The target is the bacterial ribonuclease VapC.

Target sequence: MRALLDVNVLIALLDQNHISHDPAWHWMESNIESGWATCPITQNGCVRIMSQPTYPNQHTAGEISQRLRQATHQEFHQFWADEVSILEPAIVNWDLLIGPRQLTDIYLLALAVKNNGRFITFDTRISTQMVHGAASEHLTVI

Starting minibinder: MPRFSEETVEVYLDAAERVADRSGSKAAGVFLLMLPVSLVSPANFAEEVEEVIRRFLRRRRRRRRRR

Co-folded model of the target and the binder:
């Protein structure tokens, strides 16, 4: 199944000094042939975070954007448009939402379900029960 | 001059060898396009990645001869 990478997983792959670089890189090595994906939220988030003035060894937004363009220009990568709305009643199980910090992860999981793929994250607190139609194959925590 | 230590690059070349063993040298070369920003400058990406891929291909040819 093609893997939508969480923003922090994508950042970890691109930054050798990231504390989670090694587990992210090892995962990608084992899974790249199954394909990976980005979407507007993960691309924009990666560029914004890595270009913050306080980010260690900071680069400009233009430099990060160019690097991400280079990384995504490959046969294993696919771009997924933002085709899901959390405002649609059959998407999110709102009774199980713990707090607002999970909303982006919930959206990304729902996008992966719509694309018959999986969502890859470091966050152990997300549950497939929060997204209607999500099953264990749709969520990987690394 | 390389921007990275020999030992650092070897980690990424080892990973590419495992990809190549499963899916061939073309897939491994594509995988190496994901080298971290700290190792490969966005401004010099084509030159720096091309050098890493050439090292990988030379290393892989030597291993095939020993098989």
């Amino acid at each position: 199944m093609r893997a939508l990478l969480d923003v922090n997983v994508l950042i970890a792959l691109l930054d050798q000094n990231h504390i989670s670089h090694d587990p992210a890189w090892h995962w990608m090595e084992s899974n790249i042939e199954s394909g990976w994906a980005t979407c507007p939220i993960t691309q924009n988030g990666c560029v914004r975070i890595m270009s913050q003035p306080t980010y260690p060894n900071q680069h400009t937004a233009g430099e990060i954007s160019q690097r991400l363009r280079q990384a995504t220009h490959q046969e294993f990568h696919q771009f997924w448009a933002d085709e899901v709305s959390i405002l649609e009643p059959a998407i999110v199980n709102w009774d199980l939402l713990i707090g607002p910090r999970q909303l982006t992860d919930i959206y990304l999981l729902a996008l992966a379900v719509k694309n018959n793929g999986r969502f890859i994250t470091f966050d152990t607190r997300i549950s497939t029960q929060m997204v209607h139609g999500a099953a264990s194959e749709h969520l990987t925590v690394i | 001059m390389p921007r990275f230590s020999e030992e650092t690059v070897e980690v990424y070349l080892d990973a590419a060898e495992r990809v190549a063993d499963r899916s061939g040298s073309k897939a491994a070369g594509v995988f190496l396009l994901m080298l971290p920003v700290s190792l490969v400058s966005p401004a010099n990406f084509a030159e720096e990645v091309e050098e890493v891929i050439r090292r990988f291909l030379r290393r892989r040819r030597r291993r095939r001869r020993r098989r």

The structures and outcomes below come from a structural model, so they are plausible predictions that no measurement has confirmed.

## Round 1: S38N

Swapping Ser38, in the loop after the binder's second helix, for asparagine puts the design ahead in the prediction. Serine hydrogen-bonds to both the backbone and the side chain of the target's Gln16. Asparagine keeps the backbone bond, rests against Gln16 and adds a hydrogen bond to the target's Asp15. Its longer amide side chain probably helps by bridging neighboring residues on this polar target loop. S38N goes into the running best.

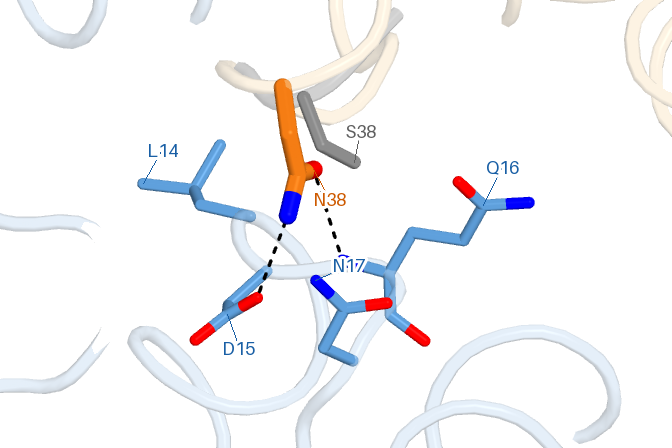
S38N beside target residues Leu14, Asp15, Gln16 and Asn17, with the old side chain in gray, the new one in orange and the target in blue. Dashes in these pictures mark polar contacts in a single prediction; the text goes by what most predictions agree on, which may be fewer bonds.

## Round 2: F31Y

F31Y, in the binder's second helix, comes out behind the running best. Phe31 lies against Trp25, Met28, Glu29 and Ile32 on a target helix. Tyrosine adds hydrogen bonding to Trp25 but loses touch with Ile32. The likely lesson is that a hydroxyl can cost more than it returns on a largely hydrophobic patch, since it has to shed water and find room. Phe31 stays.

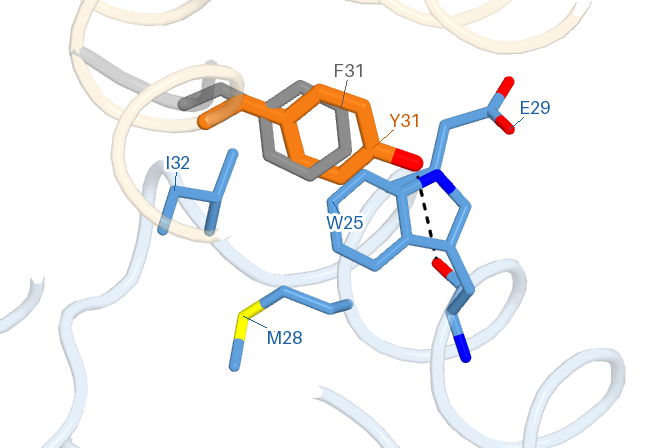
F31Y with the target's Trp25, Met28, Glu29 and Ile32.

## Round 3: V11P

With V11P in its first helix, the binder moves ahead in the prediction. Neither valine nor proline makes lasting contact with the target, so the contacts don't explain the gain. Proline restricts the backbone and might adjust how the helix presents neighboring Tyr12, but that is a guess. The running best now carries S38N and V11P.

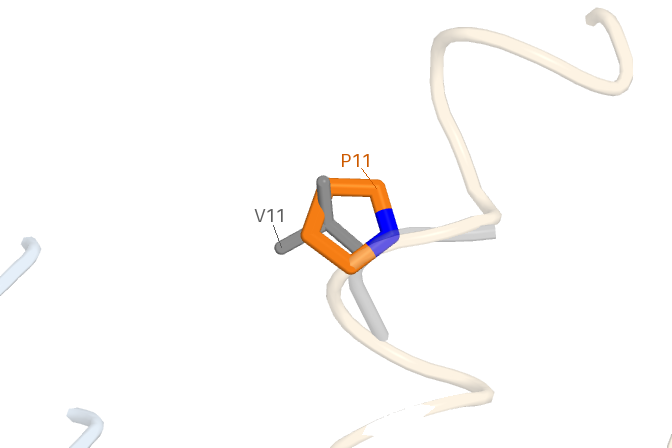
V11P, with no target residue near enough to draw.

## Round 4: Y12Q

Next door, Y12Q leaves the design behind the running best. The binder's Tyr12 hydrogen-bonds to the target's Gln16 and His21 while leaning on both and on Trp25. Glutamine retains only the Trp25 contact. Although it can form hydrogen bonds, it seems to lack the reach and rigid surface that let tyrosine serve all these partners. The swap is dropped.

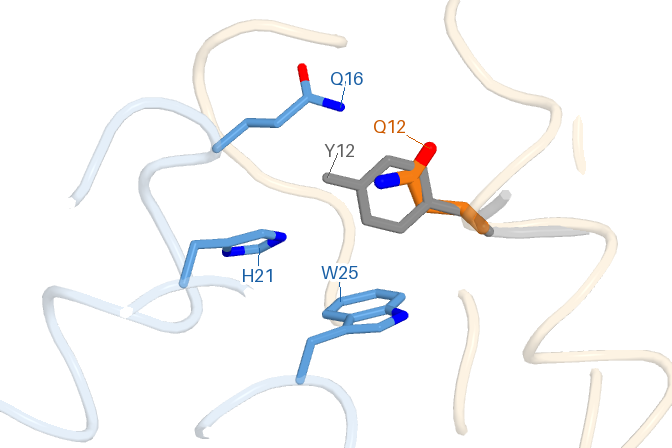
Y12Q with the target's Gln16, His21 and Trp25.

## Round 5: F31Y

Tried on the design that now includes Pro11, F31Y again falls behind in the prediction. As before, tyrosine gains hydrogen bonding to the target's Trp25 and gives up phenylalanine's contact with Ile32. This time the salt bridge between binder Arg22 and target Glu33 also disappears. The added hydrogen bonding apparently doesn't cover these losses, and the running best is unchanged.

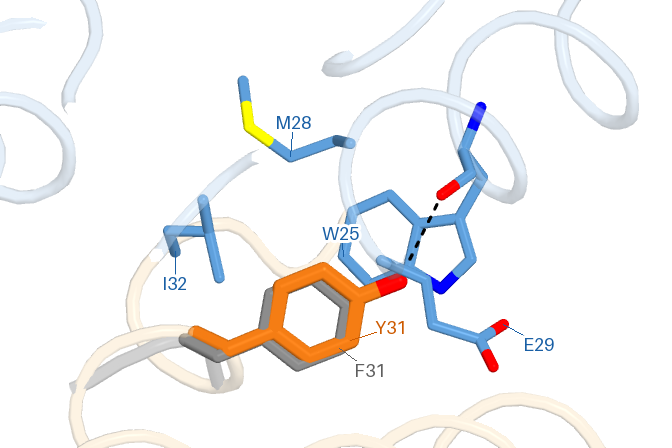
F31Y shown against target residues Trp25, Met28, Glu29 and Ile32.

## Round 6: R22K and L35W

R22K in the first helix and L35W in the loop together come out far behind. Arg22 forms a salt bridge with the target's Glu33 and a hydrogen bond to the backbone of Glu29. Lysine has the same charge, yet manages only a bond to the backbone of target Ser30.

At binder position 35, the backbone bond to target Arg67 survives the change. Losing arginine's forked head group may matter, as may tryptophan's bulk, but this round can't separate them. Neither swap is kept.

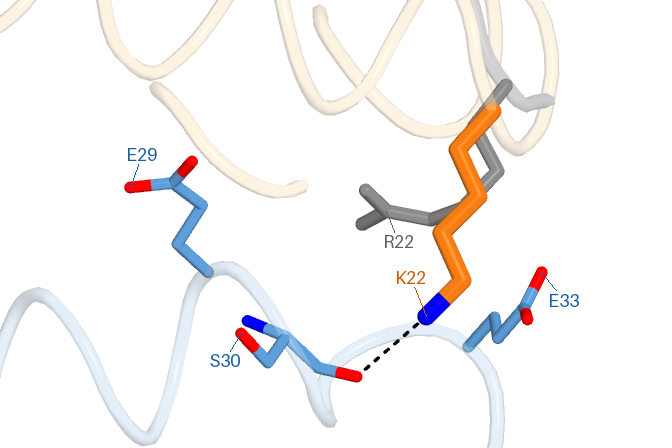
R22K with the target's Glu29, Ser30 and Glu33.

## Round 7: S23R and M34S

Pairing S23R in the first helix with M34S in the second sends the design far behind in the prediction. Arginine still touches the target's Glu33, but loses Ser23's hydrogen bond and forms no salt bridge in return.

The binder's Met34 nestles against target Trp25, Met28 and Trp36. Serine keeps only Trp25 of these and hydrogen-bonds to the target's Gln74. Leaving that hydrophobic cluster underfilled is a plausible cost, though either swap could contribute. Both are discarded.

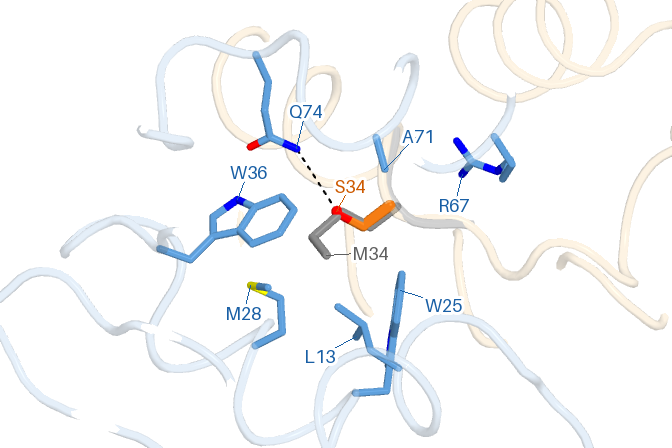
M34S among target residues including Trp25, Met28, Trp36 and Gln74.

## Round 8: F31H and N38A

The combination of F31H and N38A lands far behind the running best. The binder shifts on the target, and His31 leaves the Trp25 and Ile32 patch for the target's Gln74, Glu75 and Phe76. Binder Leu32 moves in against target Trp25 and Met28.

Alanine, meanwhile, cannot make Asn38's hydrogen bonds and only grazes the target's Gln16 and Arg67. With a hydrophobic anchor and a polar one removed together, neither can take the blame alone, and both originals stay.

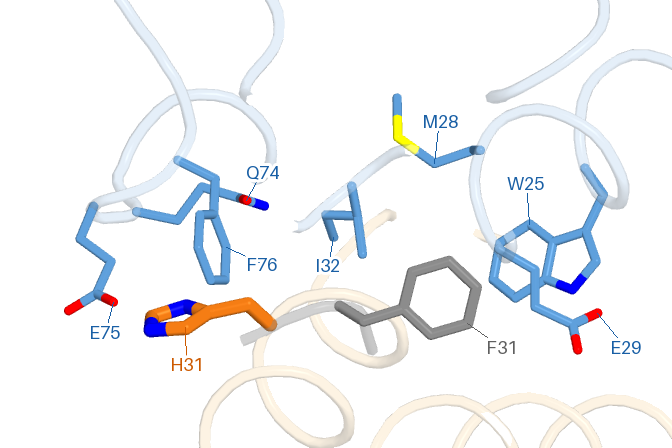
F31H with the target's Trp25, Met28, Glu29, Ile32, Gln74, Glu75 and Phe76.

## Round 9: L33I

L33I, in the second helix, comes out behind in the prediction. Leu33 touches the target's Gln74 and hydrogen-bonds through its backbone to Arg67. With isoleucine the binder repositions, both contacts go, and the residue merely brushes target Trp25. Isoleucine branches right beside the backbone, which helices tend to accommodate less well, and that may be what unsettles the fit. Leucine remains.

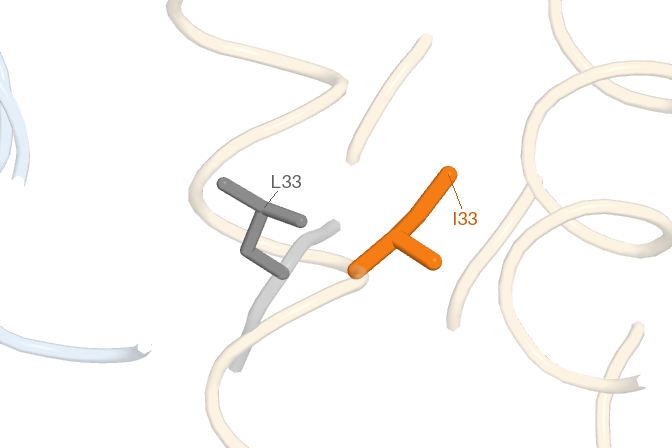
L33I, with the old binder laid onto the new pose and no target residue close enough to draw.

## Round 10: M34L

One position along, M34L brings the design out ahead of the running best. Leucine preserves methionine's contacts with the target's Trp25, Met28 and Trp36 and also reaches Ala71. It is similarly hydrophobic but less flexible, so it may fill the space with less freedom to lose on binding. That reading also fits the earlier setback involving small, polar serine. M34L joins S38N and V11P.

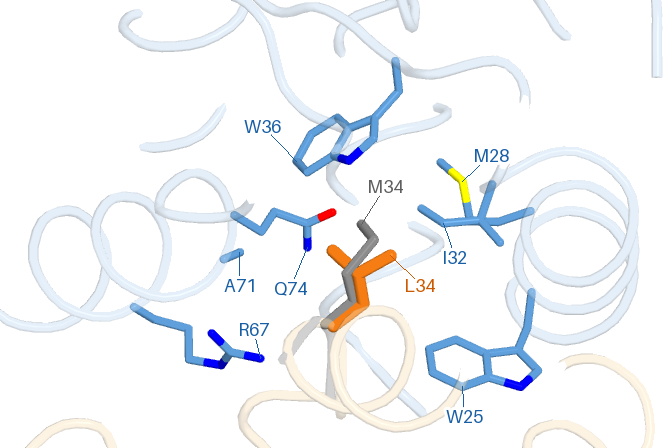
M34L among target residues including Trp25, Met28, Trp36 and Ala71.

## Round 11: F31Q

The prediction places F31Q far behind. Much like histidine, glutamine abandons the target's Trp25, Met28, Glu29 and Ile32 for the loop spanning Gln74 to Phe76. The binder shifts, and its Tyr12 and Ser23 lose their hydrogen bonds to target Gln16 and Glu33, respectively. Because this swap comes alone, it is good evidence that the large hydrophobic ring helps hold the binder in position. Phe31 is retained.

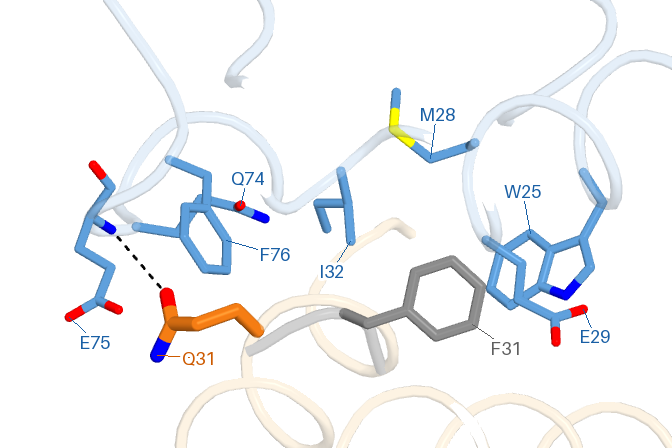
F31Q with target residues Trp25, Met28, Glu29, Ile32, Gln74, Glu75 and Phe76.

## Round 12: S23R and V40Q

S23R plus the loop swap V40Q finishes far behind the running best. Arginine once more sits against the target's Glu33 without replacing serine's hydrogen bond. Binder Val40 only skims target Arg67, and glutamine there finds no regular partner. Since both designs containing Arg23 fare poorly, it is the natural suspect, but it has not been tested alone. Neither swap carries forward.

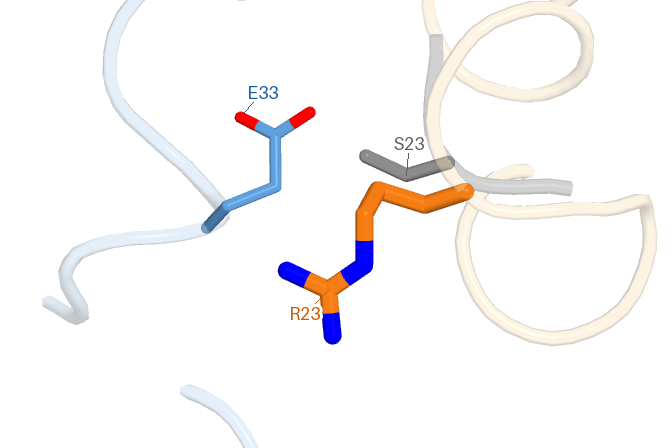
S23R beside the target's Glu33.

## Round 13: L35E

Putting glutamate at the start of the loop, L35E, drops the design far behind in the prediction. The backbone hydrogen bond to the target's Arg67 persists, but the new charge makes no salt bridge with it. Elsewhere, binder Tyr12 loses its bond to target Gln16, and binder Pro36 parts from target Asp15.

The residue's own contacts don't explain so large a setback. Leucine may support the loop's shape in a way that glutamate, and perhaps tryptophan, cannot. It stays.

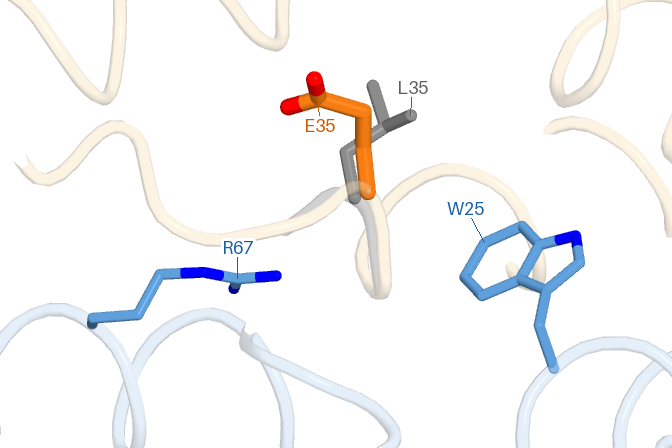
L35E with the target's Trp25 and Arg67.

## Round 14: Y12T and P36Q

Together, Y12T and P36Q come out behind the running best. Short threonine loses all of Tyr12's contacts with the target's Gln16, His21 and Trp25. In the binder's loop, Pro36 fits against target Asp15, Gln16 and His21, whereas glutamine touches only Trp25. The binder also settles differently, possibly because both swaps loosen its hold on the same region. The pair is set aside.

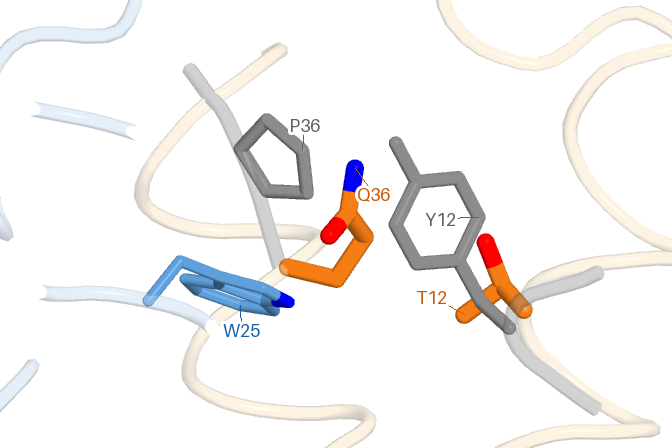
P36Q and Y12T with the target's Trp25, the old binder laid onto the new pose.

## Round 15: S23F and V30G

S23F in the first helix and V30G in the second move the design ahead in the prediction. Phenylalanine trades serine's hydrogen bond to target Glu33 for broader contact across Ser30 and Glu33. Glycine gives up valine's side-chain contacts with the target's Gln74 and Phe76 but keeps the backbone bond to Gln74.

Nearby, binder Lys26 now meets Phe76 and binder Leu33 meets Gln74. The ring's added surface could help, as could the room glycine leaves its neighbors, so the credit belongs to the pair. Both enter the running best.

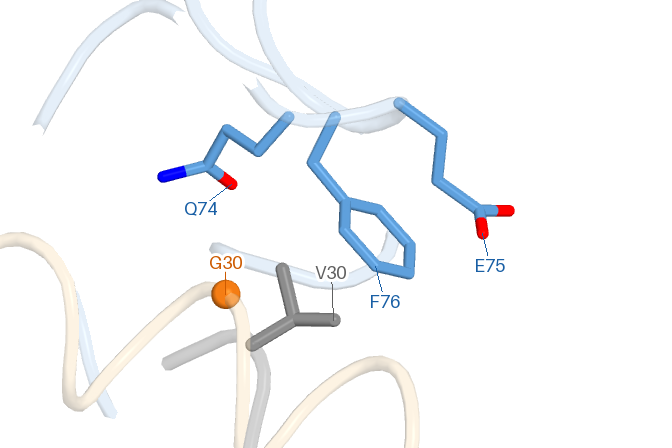
V30G with the target's Gln74, Glu75 and Phe76.

## Round 16: K26R and F31Y

K26R and F31Y, both in the second helix, come out about level with the running best. Arginine exchanges lysine's contact with target Phe76 for a salt bridge to Glu75. Tyrosine again hydrogen-bonds to the target's Trp25, but now keeps all of phenylalanine's partners, Ile32 included. That could be why no penalty shows this time, or the salt bridge could be offsetting one. The running best stands.

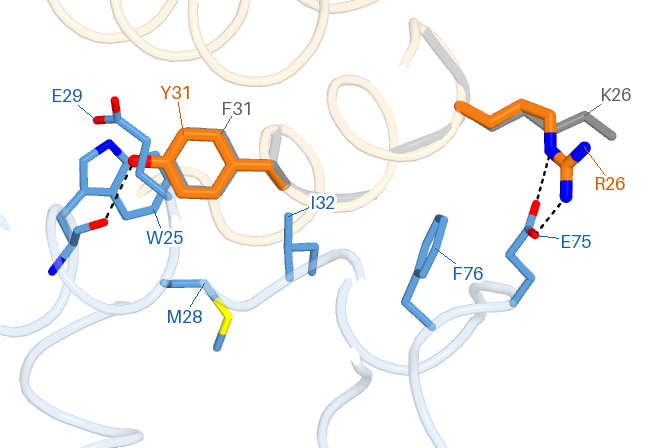
F31Y and K26R with the target's Trp25, Met28, Glu29, Ile32, Glu75 and Phe76.

## Round 17: K26R and L33M

Combining K26R with L33M gives roughly a tie in the prediction. Arg26 again pairs with the target's Glu75 in place of touching Phe76. Methionine preserves Leu33's backbone bond to target Arg67, while its side chain meets Gln70 instead of Gln74. Like leucine, it has no branch beside the backbone, which may be why it appears easier to accommodate than isoleucine. Neither swap is adopted.

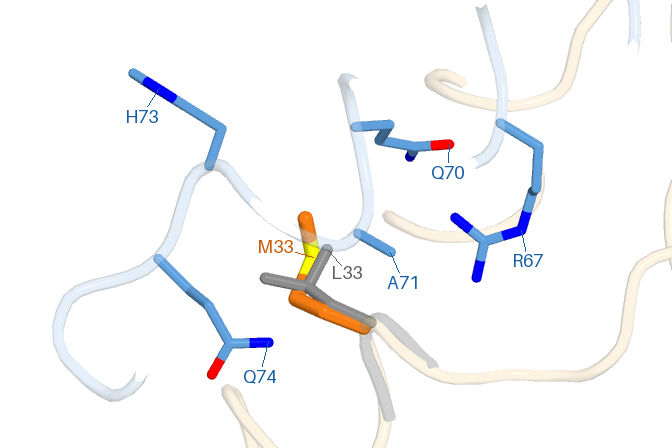
L33M with the target's Arg67, Gln70, Ala71, His73 and Gln74.

## What VapC wants from a binder

The overall best is the design from round 15, which carries V11P, S23F, V30G, M34L and S38N. It comes out far ahead of the starting design in the prediction, with a confidently modelled interface.

Final sequence: MPRFSEETVEPYLDAAERVADRFGSKAAGGFLLLLPVNLVSPANFAEEVEEVIRRFLRRRRRRRRRR

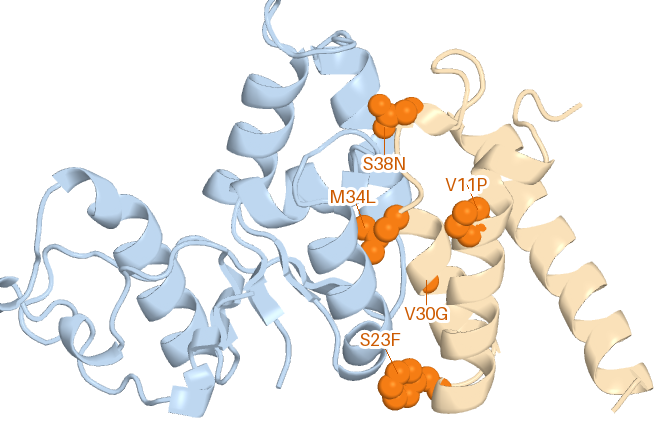
The final complex, with the target in pale blue, the binder in pale orange and side chains that differ from the start as orange spheres.

At the center, the predictions favor hydrophobic side chains around the target's Trp25 and Met28. Binder Phe31 extends that contact to target Ile32, and binder Leu34 to target Trp36. Tyrosine at position 31 at best ties when paired with another swap, and designs with glutamine or histidine there shift position and fall far behind.

Around this core, they favor well-placed polar groups: binder Tyr12 reaching target Gln16 and His21, and binder Asn38 bridging target Asp15 and Gln16. The binder's backbone contributes too, bonding from Gly30 to target Gln74, from Leu33 and Leu35 to target Arg67, and from Val37 to target Leu14. Within the binder, leucine or possibly methionine suits position 33, and Arg22, Leu35 and Pro36 look worth keeping. Pro11 helps for unclear reasons, while Phe23 and Gly30 are supported only as a pair.

The predictions argue against polar replacements in the core, shorter side chains at position 12, isoleucine at 33, glutamate at 35 and probably arginine at 23. They also caution against adding a charge just because an opposite one is nearby: the salt bridge may never form, and even when it does, the design need not come out ahead.